# Editing a nanobody against PqqD

The target is coenzyme PQQ synthesis protein D (PqqD) from Actinomycetes.

Target sequence: MPDLARLDPAFPPVRPSRHVRATVTDDGAMLLDLRGRGRWYALPASGARWWRHLAAGATADQAAEAVAAHYRIDPTRVRADIQAMVADLLSRGLLEIVGRKRRRWWPW

Starting nanobody, numbered sequentially rather than by an antibody scheme: QLQLVESGGGLVQAGGSLRLSCTASGSTYFSGWFRQGPGKEREFVAYISRSRGSTYYADSVKGRFTISRDNAKNTLYLQMNSLKSEDTAVYYCAAWNAERPSEGVWGKGTRVTVSS

Folding the sequences together gives this model.
Amino acid sequence: MPDLARLDPAFPPVRPSRHVRATVTDDGAMLLDLRGRGRWYALPASGARWWRHLAAGATADQAAEAVAAHYRIDPTRVRADIQAMVADLLSRGLLEIVGRKRRRWWPW
Amino acid sequence: QLQLVESGGGLVQAGGSLRLSCTASGSTYFSGWFRQGPGKEREFVAYISRSRGSTYYADSVKGRFTISRDNAKNTLYLQMNSLKSEDTAVYYCAAWNAERPSEGVWGKGTRVTVSS
Repeated sequence: MPDLARLDPAFPPVRPSRHVRATVTDDGAMLLDLRGRGRWYALPASGARWWRHLAAGATADQAAEAVAAHYRIDPTRVRADIQAMVADLLSRGLLEIVGRKRRRWWPW
Repeated sequence: QLQLVESGGGLVQAGGSLRLSCTASGSTYFSGWFRQGPGKEREFVAYISRSRGSTYYADSVKGRFTISRDNAKNTLYLQMNSLKSEDTAVYYCAAWNAERPSEGVWGKGTRVTVSS
């Protein structure tokens, strides 16, 4: 069984899914999923800032570091919170793993 | 569950004005307007943060539309001026209760038709 708690300092390479339209503000983000009937999801201000960095080409880890620096928060705590958010966004299809054929499992 | 009820839609001549309202059943973390025109994707229109100084608009509506909120009435507004035929759409209020980290909530929508 994969150990979901085993994500090491590097996140898997992720990017915003192509069917997501994001509206990112300083106070949060609205992620519109264009599949189906158009559900939307909210990120708090910290998640919105993370998403902005990711969408601009930062890695998930670089985006987490930027969030920690901006809010003056312990980077270890920010990384743990971001890991949970990434897992949730992946499970919802709002993030995708960057374009590699999978050997037989997710990149861990 | 947070519920959103829009009102104020209708038929209006190009160049005219309408004011949309959205009443929420509880406190919201985000409040904004989206719209869906005939045969188009639902698209962002306007957002107002819980901070009264932070408003954001789609480029297509900047200078014509104004979003505002009355926190005492838990109501969101969209003042739409200088309306154009391309503003014809169903307008949806969108909000999120910060106490529920789940999917956002849509209203049922209010139809705006701008005739030439």

All structures and binding outcomes here are computed, not measured.

## 1. Tyr56→Ala

Binder Tyr56 rests against target Thr25. Does Tyr56→Ala make the nanobody less effective at binding in the model?

Prediction: No, more effective, and the edit is kept.

Ala56 only grazes Thr25. Binder Phe30 now meets target Met30 and Trp40, and binder Tyr47 hydrogen-bonds to target Asp27, although binder Glu103 loses its salt bridge to target Arg92. Removing the ring may let the interface settle differently.

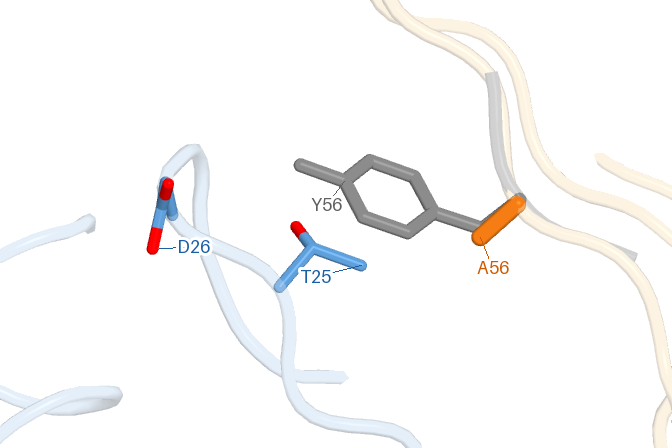
Tyr56→Ala, with the old side chain in gray, the new one in orange, and target Thr25 and Asp26 in blue. These views use one predicted model apiece and draw its polar contacts as dashes; a bond that most other predictions lack is treated as absent in the text.

## 2. Ala94→Met and Ser102→Val

Binder Ala94 sits against target Trp40, while binder Ser102 shares a backbone hydrogen bond with target Ala42. Are Ala94→Met and Ser102→Val bad news for predicted binding?

Prediction: Yes, very bad news.

No reliable bound arrangement emerges. Methionine may crowd Trp40, but this mutant cannot separate the two edits.

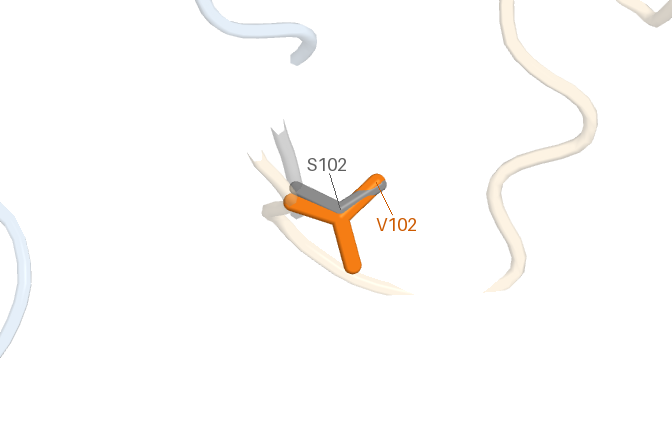
Ser102→Val, with no target residue close enough to draw.

## 3. Trp96→Thr

Binder Trp96 lies across target Trp40, Ala42, Leu43 and Pro44. What is the impact of Trp96→Thr on computed binding strength?

Prediction: Binding strength increases, making this the best design so far.

Thr96 keeps only the Trp40 contact. Binder Phe30 trades target Met30 for Ala42 and Leu43, and binder Glu103 regains target Arg92. Binder Tyr47 loses its bond to target Asp27, and binder Pro101 leaves Leu43. The smaller residue plausibly makes room for Phe30.

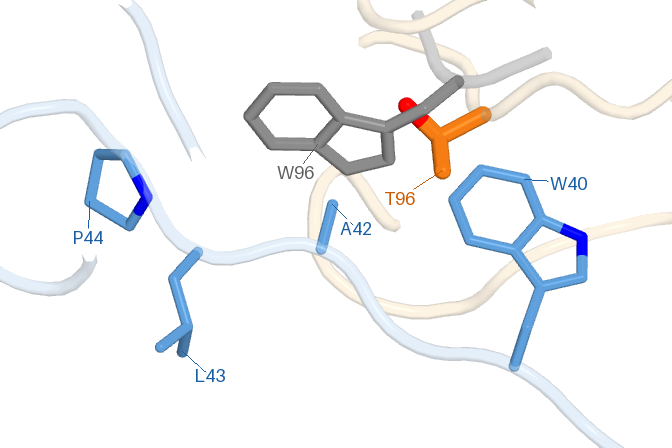
Trp96→Thr beside target Trp40, Ala42, Leu43 and Pro44.

## 4. Ala95→Ile and Ser102→Val

Binder Ala95 hardly reaches target Trp40, and binder Ser102 pairs with the backbone of target Ala42. Do Ala95→Ile and Ser102→Val reduce predicted binding?

Prediction: No, binding roughly holds. Neither edit is kept.

Ile95 remains peripheral, and Val102 preserves the backbone bond, which needs no serine hydroxyl. Binder Phe30 and Pro101 pick up target Pro44 without evident benefit. Valine's tolerance here points to Met94 as the likelier problem in mutant 2.

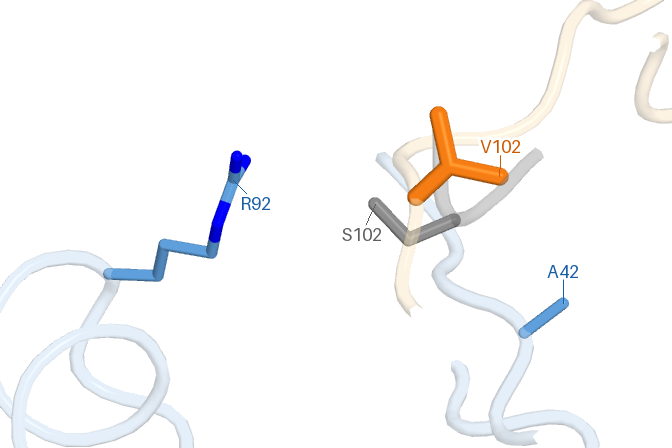
Ser102→Val near target Ala42 and Arg92.

## 5. Phe30→Gln and Ala56→Tyr

Binder Phe30 contacts target Gly28, Ala42 and Leu43, while binder Ala56 skims target Thr25. Do Phe30→Gln and Ala56→Tyr render the modelled binder less effective?

Prediction: No, more effective. Both edits carry forward.

Gln30 lightly brushes target Asp27, Trp40 and Ala42. The restored Tyr56 lies against Thr25 and Asp27, with a hydrogen bond to Asp27 that it originally lacked. Tyrosine's value may depend on its surroundings, though neither edit can be credited alone.

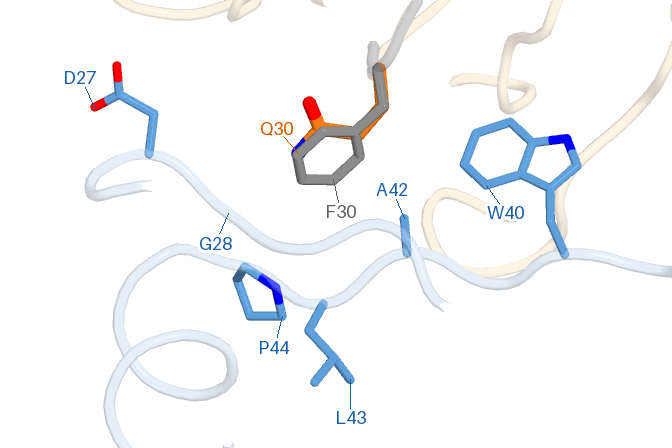
Phe30→Gln among target Asp27, Gly28, Trp40, Ala42, Leu43 and Pro44.

## 6. Tyr56→Met

Binder Tyr56 now touches target Thr25 and bonds to Asp27. Is Tyr56→Met bad news for computed binding?

Prediction: No, neither good nor bad. Tyrosine stays.

Met56 leans on target Thr23 and Thr25, and binder Gln30 gains a hydrogen bond to the Asp27 backbone. These gains may offset the lost hydroxyl.

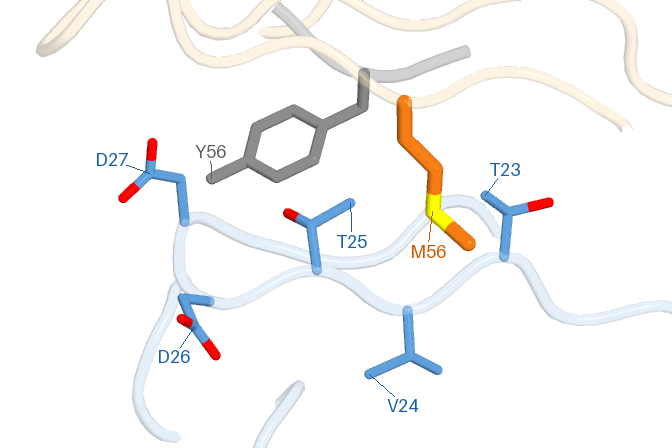
Tyr56→Met alongside target residues Thr23 through Asp27.

## 7. Gln30→Leu and Ser102→Thr

Binder Gln30 grazes target Asp27, Trp40 and Ala42, and binder Ser102 bonds to the Ala42 backbone. How do Gln30→Leu and Ser102→Thr affect expected binding strength?

Prediction: It is essentially unaffected, and the pair is set aside.

Leu30 finds no lasting contact. Thr102 keeps the backbone bond, again suggesting that the main chain does the work there.

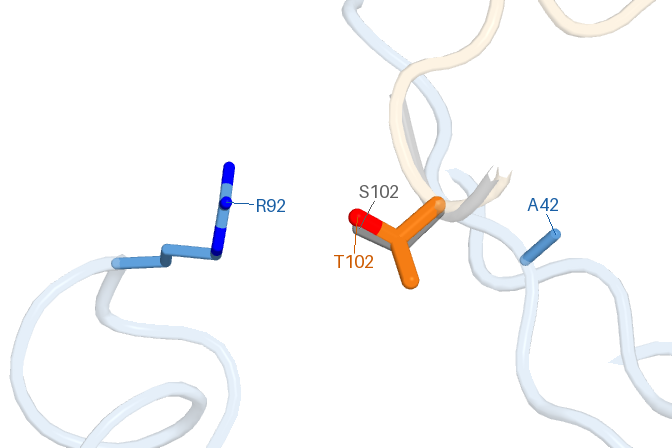
Ser102→Thr near target Ala42 and Arg92.

## 8. Gln30→Leu

Binder Gln30 still has only glancing contact with target Asp27, Trp40 and Ala42. Does Gln30→Leu alone reduce modelled binding?

Prediction: No, binding stays about level. Glutamine remains.

Leucine again has no steady partner, and glutamine's faint contacts apparently cost little to lose.

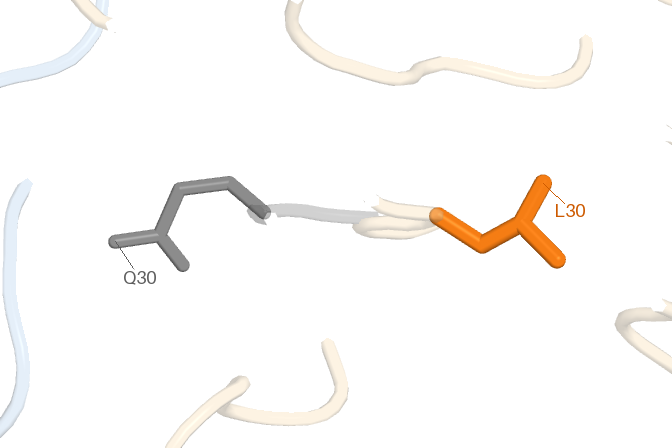
Gln30→Leu, with the old binder laid onto the new pose and no target residue close enough to draw.

## 9. Gly104→Trp

Binder Gly104 forms a backbone-to-backbone hydrogen bond with target Trp40. Does Gly104→Trp make the modelled nanobody less effective at binding?

Prediction: Yes, far less effective.

The mutant cannot be placed on the target with confidence. Glycine lets backbones approach closely, and a bulky indole probably obstructs that pairing.

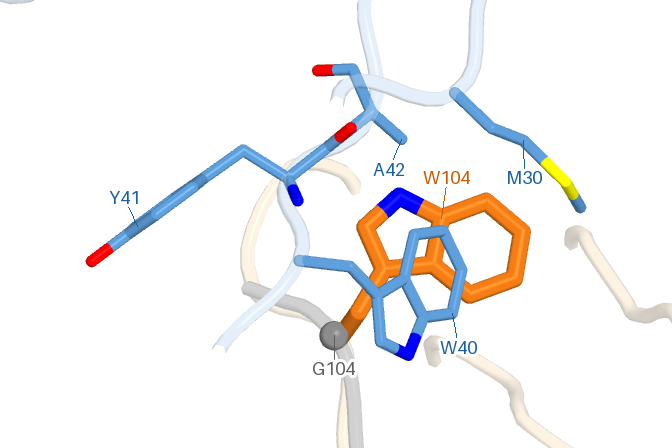
Gly104→Trp laid onto the earlier design's pose, with target Met30, Trp40, Tyr41 and Ala42.

## 10. Ser49→Gly and Tyr56→Asn

Binder Ser49 and Tyr56 both hydrogen-bond to target Asp27, and Tyr56 also touches target Thr25. Would Ser49→Gly with Tyr56→Asn be bad news for predicted binding?

Prediction: No, neither good nor bad. Neither edit is adopted.

Both bonds disappear, but Asn56 retains Thr25, and binder Gln30 bonds to the backbone of target Leu43, perhaps compensating.

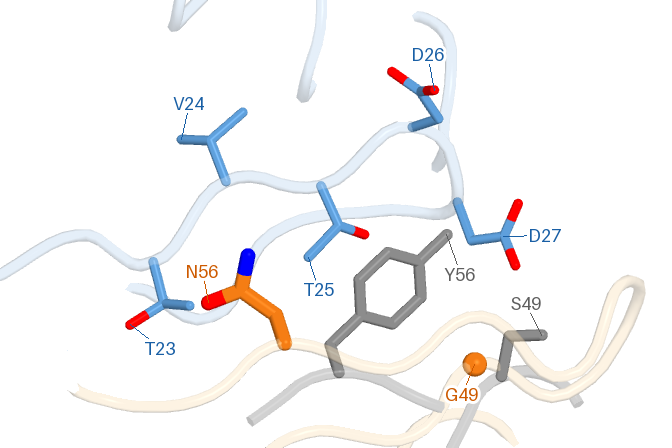
Tyr56→Asn and Ser49→Gly beside target residues Thr23 through Asp27.

## 11. Ser31→Tyr

Binder Ser31 makes marginal contact with target Met30. What does Ser31→Tyr do to computed binding strength?

Prediction: Binding strength is about the same, so serine stays.

Tyr31 makes no persistent target contact, so its ring probably adds no useful buried surface.

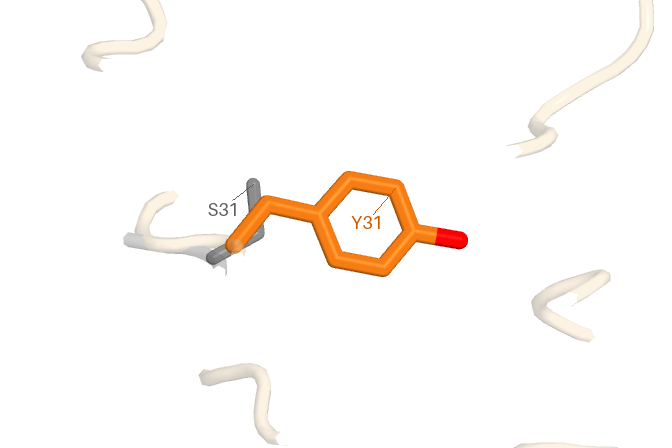
Ser31→Tyr, with no target residue near enough to show.

## 12. Arg52→Asn and Ala95→Tyr

Binder Arg52 just reaches target Asp27, as binder Ala95 does target Trp40. Do Arg52→Asn and Ala95→Tyr reduce predicted binding?

Prediction: Yes, they reduce it.

Asn52 gains a hydrogen bond to Asp27, but binder Ser49 and Ser54 lose theirs, and Tyr95 still only skims Trp40. The exchange around Asp27 may be unfavorable, or tyrosine's bulk may be responsible.

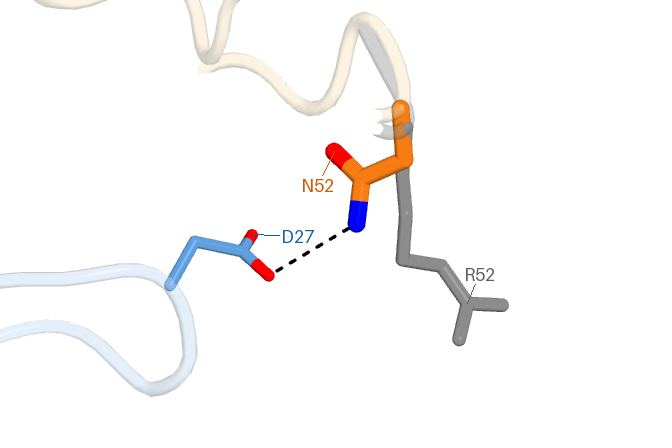
Arg52→Asn next to target Asp27.

## 13. Pro101→Gly

Binder Pro101 scarcely meets target Ala42. Does Pro101→Gly render the binder less effective in the model?

Prediction: No, more effective. This becomes the best design so far.

Gly101 brushes target Tyr41 through Pro44. Binder Gln30 bonds to the target's Leu43 backbone, and binder Glu103 gains packing and a salt bridge with target Arg39, while binder Tyr56 lets go of target Asp27. Freed from proline's rigid ring, the loop may position its neighbors better.

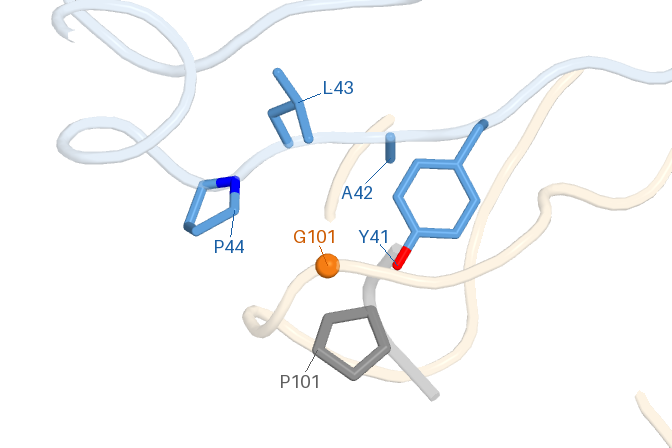
Pro101→Gly, with the old binder laid onto the new pose, beside target Tyr41, Ala42, Leu43 and Pro44.

## 14. Gly104→Leu

Binder Gly104 still pairs with the backbone of target Trp40. Is Gly104→Leu bad news for expected binding?

Prediction: Yes, very bad news.

No credible complex is found. Leucine is smaller than tryptophan yet fares similarly, suggesting very little room for a side chain.

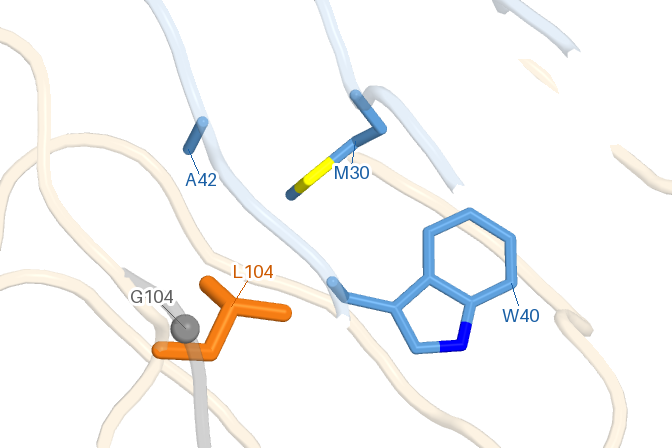
Gly104→Leu with target Met30, Trp40 and Ala42.

## 15. Arg100→Tyr

Binder Arg100 lightly touches target Pro44. What is the impact of Arg100→Tyr on modelled binding strength?

Prediction: Binding strength decreases.

Tyr100 settles against target Leu43 and Pro44, and binder Tyr56 regains target Asp27. However, binder Gln30 and Tyr47 lose their bonds to the Leu43 and Asp27 backbones, respectively, and Tyr47 leaves target Thr25. The added packing seems not to repay these losses.

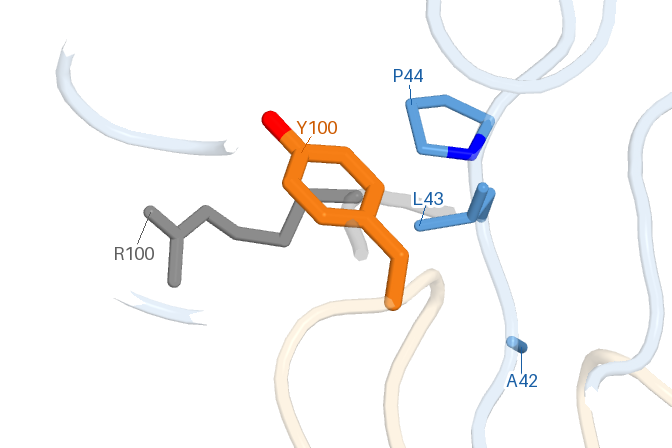
Arg100→Tyr beside target Ala42, Leu43 and Pro44.

## 16. Arg100→Trp

Binder Arg100 remains at the fringe of target Pro44. Does Arg100→Trp reduce computed binding?

Prediction: Yes, it reduces it.

Trp100 also covers target Leu43 and Pro44, and binder Tyr56 bonds to target Asp27, but binder Gln30 and Tyr47 lose the same bonds to the target backbone. An aromatic ring here may nudge the wider interface out of alignment.

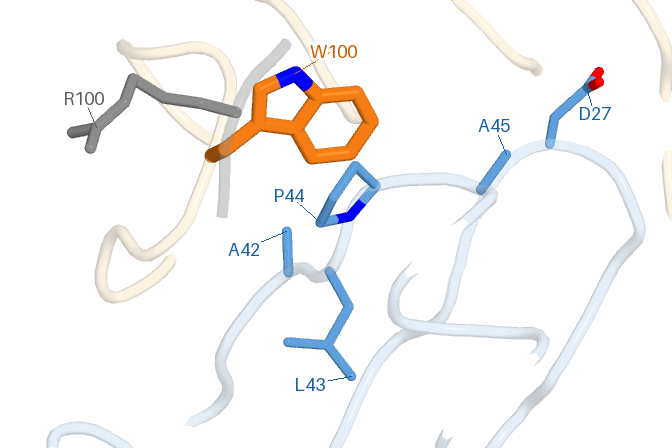
Arg100→Trp with target Asp27, Ala42, Leu43, Pro44 and Ala45.

## The final design and what PqqD wants

The overall best is mutant 13, which carries Phe30→Gln, Trp96→Thr and Pro101→Gly, with Tyr56 restored. It is predicted to bind far better than the start, through a confidently modelled interface.

Final sequence: QLQLVESGGGLVQAGGSLRLSCTASGSTYQSGWFRQGPGKEREFVAYISRSRGSTYYADSVKGRFTISRDNAKNTLYLQMNSLKSEDTAVYYCAATNAERGSEGVWGKGTRVTVSS

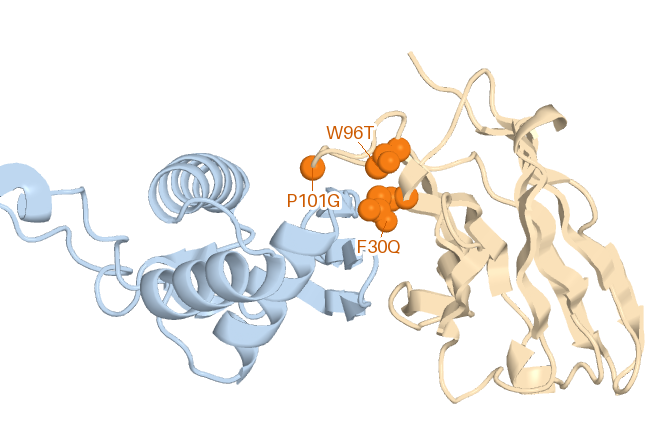
The final complex, with the target pale blue, the binder pale orange and side chains that differ from the start as orange spheres.

The predictions favor close backbone pairing with the target strand bearing Trp40 and Ala42, supplied by binder Ser102, Gly104 and Val105. Glycine is favored at 104, whereas 102 also accepts valine or threonine.

Around this pairing, they favor hydrophobic cover. Binder Phe34, Phe44, Tyr47 and Trp106 collectively meet target Met30, Leu32 and Trp40, with compact binder Ala94 and Thr96 beside Trp40. Polar partners complete the surface: binder Glu41 pairs with target Arg21, binder Glu103 with target Arg39 and Arg92, and binder Ser49 and Ser54 with target Asp27. Most of these positions were never edited, so their roles are inferred from contacts.

In the binder, the predictions favor a small residue at 96 and flexibility at 101, and allow some variety at 30, 31 and 56. They disfavor bulk at 104 and probably 94, and aromatic rings at 100, which gain local packing while hydrogen bonds to the target backbone are lost.